A serine on the target, a DinB family protein from Fodinibius roseus, offers both its hydroxyl and its backbone for hydrogen bonding, with a glutamate right beside it. The rest of this largely helical site mixes nonpolar side chains with histidines and charged residues. The starting design is a helical minibinder of 70 residues.

Target sequence: MDTGKILVQQNITFLEQGETMVRDIGSDYYARLSIAESLGTIGSHYRHILDMYRCFLKGIGQGMIRYDQRDRDKNIENSAQAAIEESNRLISGLKETATLTNPEDPIKVQRTLRGNETVHLITSVGRELDVLTSHTVHHYAIIALILNSHGIECRQDFGVAPSTLEYRNDDKT

Starting binder: MSSLERLKEALEELILFFKEDIEEFSEEMIKFLEELLENPEDPEKKAKSFDKNFKEKYPEEYEKYRKELE

Backbone model:
Amino acid sequence: MDTGKILVQQNITFLEQGETMVRDIGSDYYARLSIAESLGTIGSHYRHILDMYRCFLKGIGQGMIRYDQRDRDKNIENSAQAAIEESNRLISGLKETATLTNPEDPIKVQRTLRGNETVHLITSVGRELDVLTSHTVHHYAIIALILNSHGIECRQDFGVAPSTLEYRNDDKT
Amino acid sequence: MSSLERLKEALEELILFFKEDIEEFSEEMIKFLEELLENPEDPEKKAKSFDKNFKEKYPEEYEKYRKELE
Repeated sequence: MDTGKILVQQNITFLEQGETMVRDIGSDYYARLSIAESLGTIGSHYRHILDMYRCFLKGIGQGMIRYDQRDRDKNIENSAQAAIEESNRLISGLKETATLTNPEDPIKVQRTLRGNETVHLITSVGRELDVLTSHTVHHYAIIALILNSHGIECRQDFGVAPSTLEYRNDDKT
Repeated sequence: MSSLERLKEALEELILFFKEDIEEFSEEMIKFLEELLENPEDPEKKAKSFDKNFKEKYPEEYEKYRKELE
């Protein structure tokens, strides 16, 4: 069993689900739909997801991931086309990662603490792929809430956590 | 899976997420999410009430939470 390929594929699947969601709702809904100010827009949540994947891929090449150094590109947040293009670039980068790395490969994550102090945490490529999956699940849950509040149906299994999919399969009778 | 079933799963996921967070404002968020889970009608009205209460009761956490989305 190739655990690294499974972890990468889960993240590719999530980005493909996000791209499909963005195509389905279009730029106006993507940029504007919200339910509450504190919960943001669909575009803000999707841009945050894409920022994390981009930080991961940049960090793989540098030996250090800096999730707190995000571009926060408003064009990605406000344009469905820009978000789709970025999604496709990130999917390609993840496919390359699957061929070039192993899940046990060590890597560092830099965190900026209160007062601008930085620390370096030792982790692995596989662990960070799991972090990306969990992070994306939470944002997709918020996006699903926003869509439902406006009467827009999600595709089946959109953003569903891998553990939740496992539970559904075991529950079949 | 129906749109209602997906909403319930999203709410349950978010509730679990905020239960792991022991911040004071998380109780307000959990209360809002549980209210939607039990009665999903008028979600925008409930969300606006939540925003108002959150901002009023925990203004510093409200601004910090909003900035995390930027």

That serine is target Ser38, and it faces the binder's third and fourth helices, while the first helix lies along target Val137, His138, Ala141 and their neighbours. However plausible they seem, all structures and binding effects here are computed, and none is measured. Each candidate is compared with the baseline, the best design up to that point.

What is the verdict on binder mutation E70Q: tighter, looser or the same binding? About the same, by prediction. The binder's terminal Glu70 forms backbone hydrogen bonds with target Arg47 and Arg72. Glutamine keeps only the link to Arg47, and binder Glu44 also loses its hydrogen bond to target His150. The side-chain charge at position 70 seems to matter little, and the baseline stays.

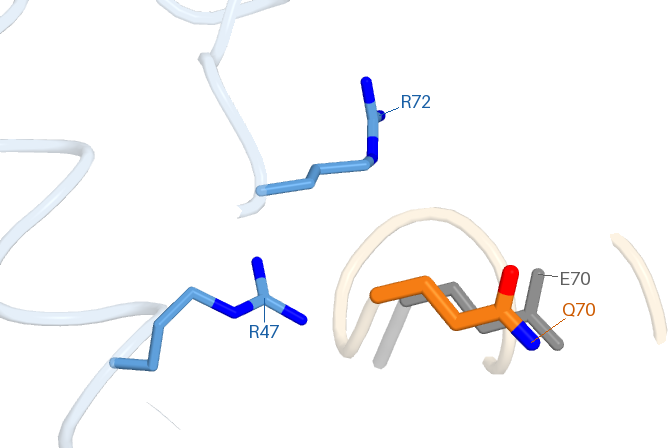
E70Q beside target Arg47 and Arg72, with the old side chain in gray, the new one in orange and target residues in blue. Only one of the repeated predictions is pictured each time, with dashes for its possible hydrogen bonds; a bond that most other predictions lack is treated as absent in the text.

Is E13D worth making in the binder? Probably not, as binding is predicted to fall. Glu13, in the first helix, rests against target Val137, whereas the aspartate candidate has no reliable modelled placement. The charge is unchanged, so the cost may come from aspartate's shorter reach or its poorer fit in a helix. Glu13 stays.

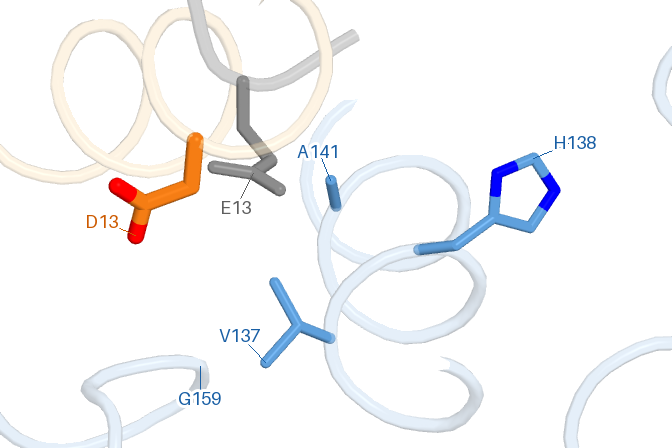
E13D with target Val137, His138, Ala141 and Gly159.

Is L36R affinity-enhancing, affinity-reducing or neutral? The prediction is affinity-reducing. Leu36, in the binder's second helix, only grazes target Leu145, and with arginine the arrangement of the complex becomes uncertain. So light a contact explains little, though a charge here might disturb the binder's own packing. The mutation is dropped.

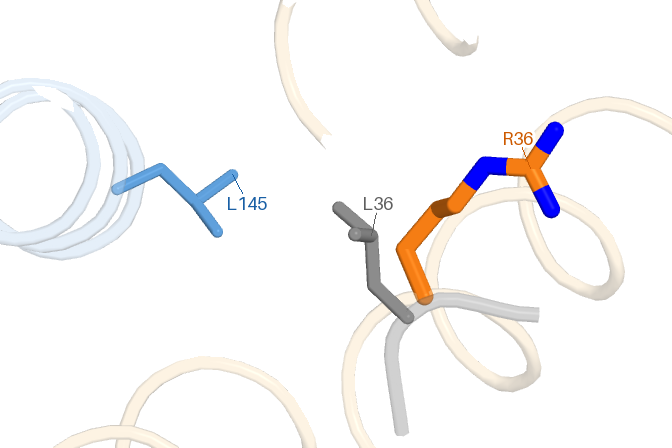
L36R near target Leu145.

Does F50L leave the binder's affinity intact? No, predicted affinity drops. Phe50, in the third helix, makes only glancing contact with target Ser38, yet the leucine candidate cannot be positioned with confidence. The ring may fill space that supports this helix, a job the smaller leucine could do less well. Phe50 is retained.

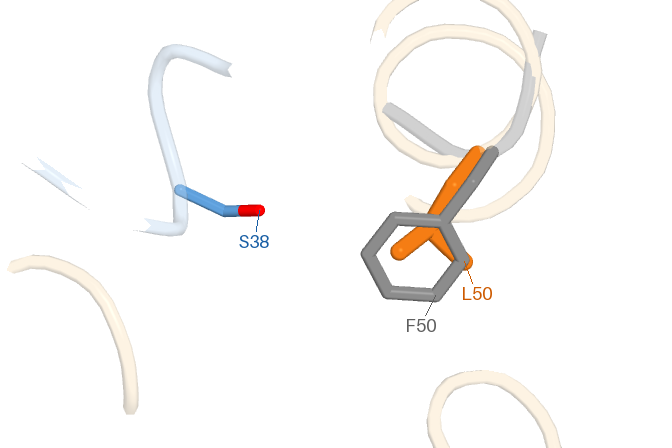
F50L laid onto the baseline's pose, beside target Ser38.

What does E44I do to binding? It is predicted to enhance it. Glu44, in the binder's third helix, hydrogen-bonds to target His150. Isoleucine gives up that bond and instead nestles against target Ile35, Ser149 and His150. Covering this patch with a branched nonpolar side chain is probably worth more than a polar contact that competes with water. E44I joins the baseline.

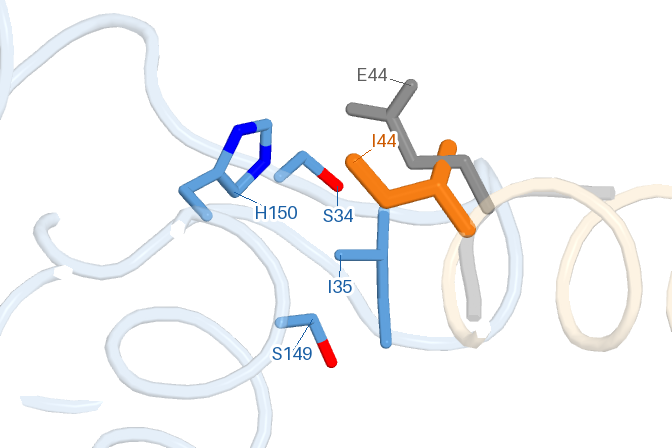
E44I with target Ser34, Ile35, Ser149 and His150.

Does R6I make binding tighter, make it looser or leave it the same? Computed binding is about the same. Arg6, in the binder's first helix, lies against target Ala144 and Val160 and hydrogen-bonds to the backbone of target Phe158. Isoleucine touches target Cys154 instead, while binder Ser3 gains a backbone hydrogen bond with target Asn148. Gains and losses may roughly cancel, and the baseline keeps Arg6.

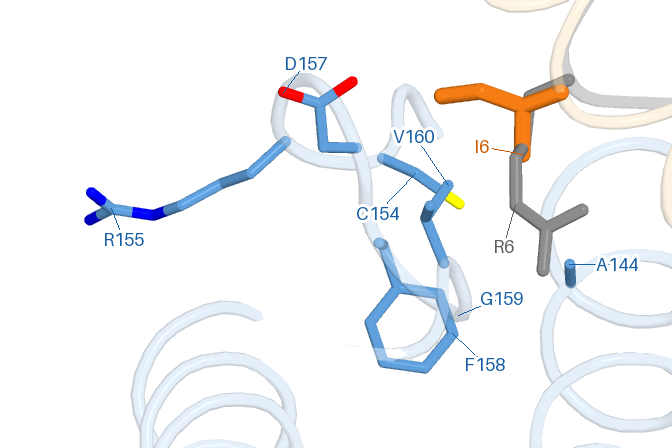
R6I among target residues including Ala144, Cys154, Phe158 and Val160.

Would F17L be worthwhile? Probably not, since weaker binding is expected. Binder Phe17 sits against target His138. Leucine keeps that contact, adds a backbone hydrogen bond there and reaches target Val137, and binder Phe18 also meets the histidine. Farther along the first helix, however, binder Arg6 leaves target Ala144, binder Leu7 leaves target Leu145, and binder Glu9 loses its salt bridge to target Arg168. Removing the ring may reseat the helix at a net cost, so Phe17 remains.

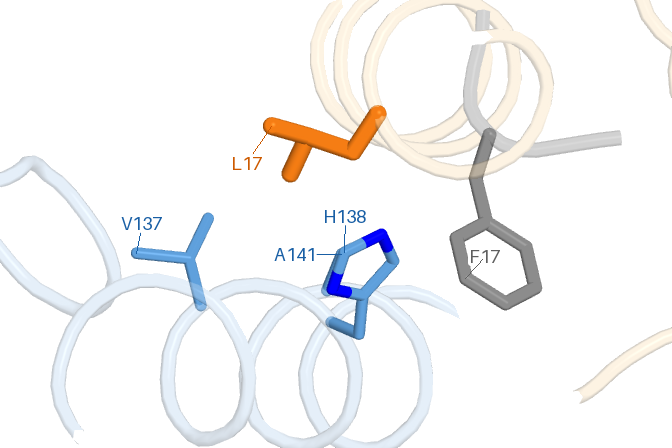
F17L with target Val137, His138 and Ala141.

How should D51P be classed: affinity-enhancing, affinity-reducing or neutral? It is predicted to be strongly affinity-reducing. Asp51, in the binder's third helix, contacts target Ala36 and Glu37 and, despite the like charge of that glutamate, hydrogen-bonds to the backbone and side chain of target Ser38. The proline candidate has no dependable bound arrangement. Proline's side chain cannot make those bonds and may also distort the helix, and this candidate cannot separate the two effects. It is set aside.

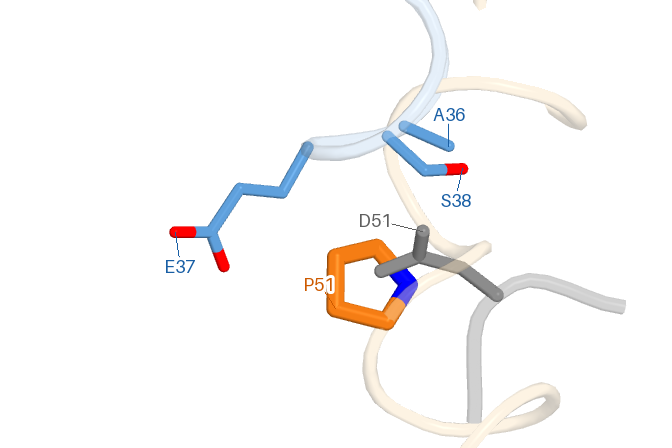
D51P laid onto the baseline's pose, with target Ala36, Glu37 and Ser38.

Is affinity preserved with L69S? No, modelled affinity drops sharply. Leu69, at the end of the binder's fourth helix, leans on target Leu39 and forms a backbone hydrogen bond with target Arg47. With serine, where the binder sits is unclear. A backbone bond should still be possible, so the likelier loss is leucine's nonpolar bulk. Leu69 is kept.

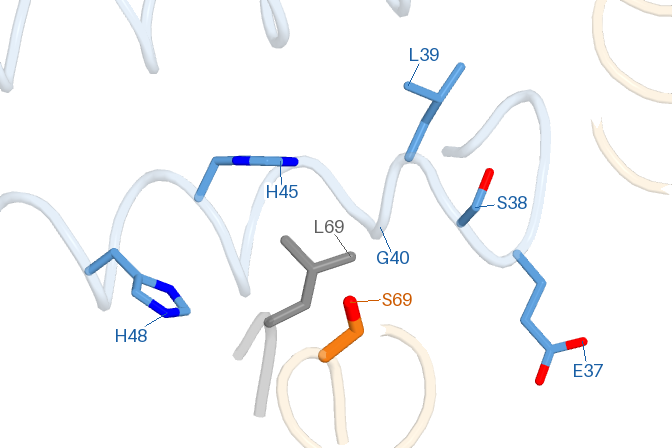
L69S laid onto the baseline's pose, near target Ser38, Leu39, His45 and His48.

How does R66H affect binding? It is expected to impair it. Arg66, in the binder's fourth helix, lies along target Glu37 and forms a salt bridge with it, while the histidine candidate yields no trustworthy placement. Histidine is shorter and mostly uncharged at neutral pH, so it is probably a poor partner for that carboxylate. The baseline is unchanged.

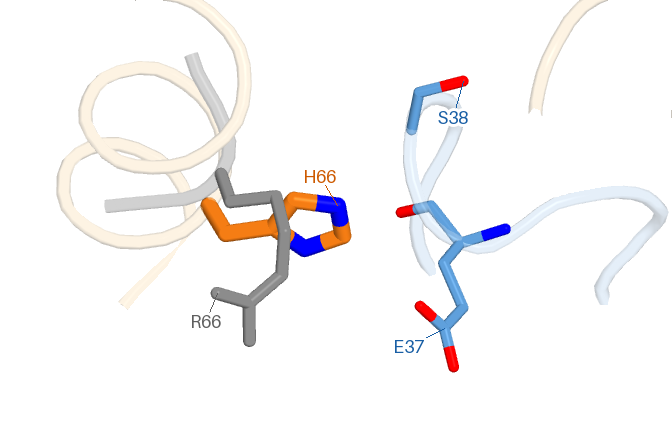
R66H beside target Glu37 and Ser38.

With D51T, is binding tighter, looser or the same? Much looser, according to the prediction. Binder Asp51 hydrogen-bonds to target Ser38 in the baseline, and the threonine candidate's contacts are too uncertain to read. Threonine costs heavily without proline's backbone constraint, which suggests that the carboxylate itself matters, although neither replacement suits a helix well. Asp51 stays.

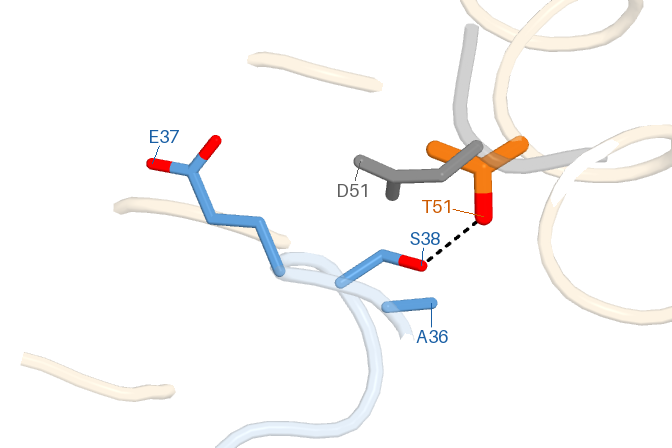
D51T with target Ala36, Glu37 and Ser38.

Is Y62K worth adopting? Probably not, because computed binding weakens. Tyr62, in the binder's fourth helix, hydrogen-bonds to target Glu37 and rests on target Ser38. Lysine could in principle pair with the glutamate, but no convincing complex emerges. A flexible positive charge apparently cannot replace a rigid ring with a well-placed hydroxyl. Tyr62 is retained.

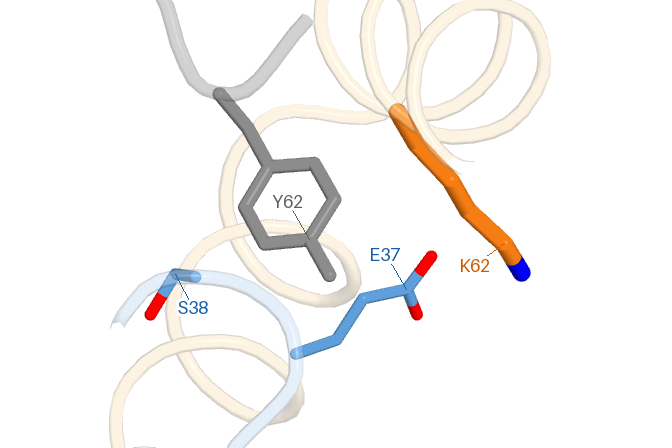
Y62K laid onto the baseline's pose, beside target Glu37 and Ser38.

Does E9L count as affinity-enhancing, affinity-reducing or neutral? It is predicted to be strongly affinity-enhancing. Glu9, in the binder's first helix, forms a salt bridge with target Arg168, which leucine trades for contact with target Val160 and Thr164. Binder Met1 also reaches target Asp157, and binder Ser3 gains a backbone hydrogen bond with target Asn148. Burying the methyl groups of the valine and threonine plausibly outweighs the charge pair. E9L joins E44I in the baseline.

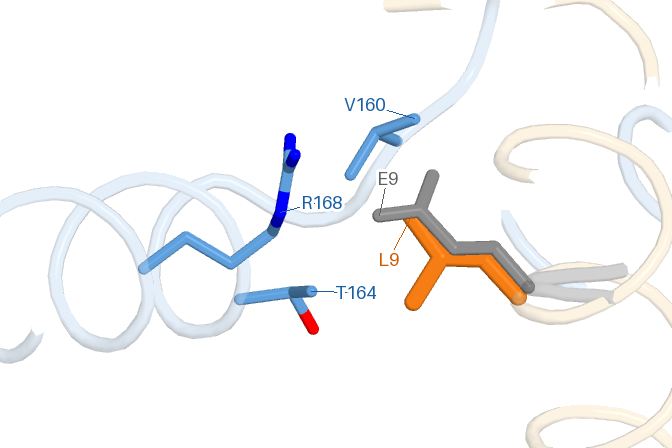
E9L with target Val160, Thr164 and Arg168.

Does L33V leave affinity intact? No, predicted affinity falls steeply. Leu33, in the binder's second helix, just brushes target Leu145, and valine has no consistent contact with the target. Binder Asp51 gains contact with target Glu37, but binder Arg6 and Leu69 lose touch with target Ala144 and Ser38, respectively. These shifts hardly account for so large an effect; the shorter, beta-branched valine may unsettle the binder's core. Leu33 stays.

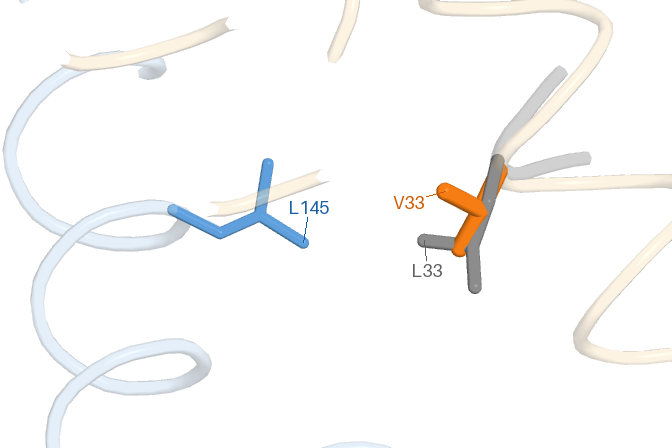
L33V near target Leu145.

What does E23D do to the binder's hold on the target? It enhances modelled binding. Position 23 lies in a binder loop, where neither glutamate nor aspartate keeps a lasting contact with the target. Elsewhere, binder Phe18 gains contact with target His138, and binder Phe54 loses contact with target Ser38. The contacts do not clearly explain the gain, which may reflect a change in loop geometry. E23D is carried forward.

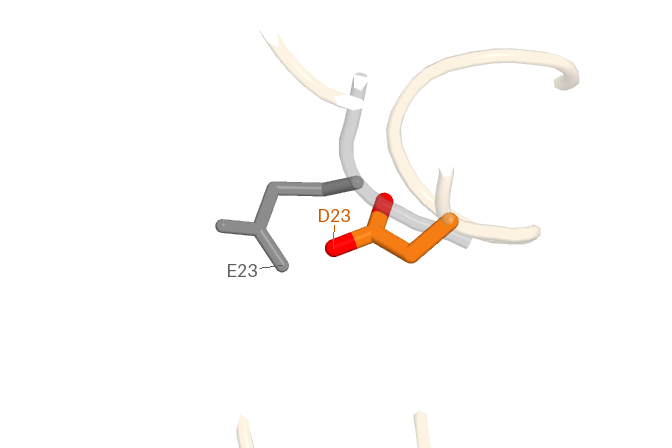
E23D in close-up, with no target residue near enough to be drawn.

The best design overall carries E9L, E23D and E44I. It is predicted to bind far better than the starting design, and its interface is modelled with confidence.

Final binder: MSSLERLKLALEELILFFKEDIDEFSEEMIKFLEELLENPEDPIKKAKSFDKNFKEKYPEEYEKYRKELE

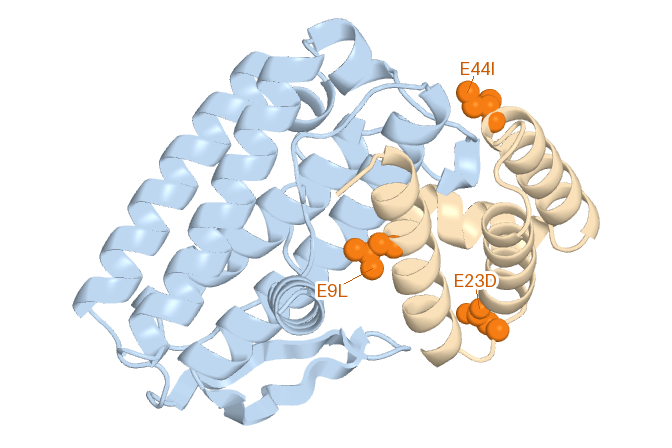
The whole final complex, with the target in pale blue, the binder in pale orange and the side chains changed by E9L, E23D and E44I as orange spheres.

Against this target, the predictions favor nonpolar side chains on two patches: binder Leu9 on target Val160 and Thr164, and binder Ile44 on target Ile35, Ser149 and His150. Around target Glu37 and Ser38 they favor specific polar partners, namely the carboxylate of binder Asp51, the ring and hydroxyl of Tyr62 and the long positive side chain of Arg66. They also prefer an aromatic ring at binder position 17, against target His138, and leucine's bulk at binder position 69.

The predictions disfavor trimming these side chains, placing proline or threonine at binder position 51, or shortening binder Glu13. They also favor keeping binder Leu33, Leu36 and Phe50, which scarcely meet the target but may support the fold, and prefer aspartate at loop position 23 for reasons that remain unclear. Binder positions 6 and 70 tolerate the replacements tried, with no predicted gain.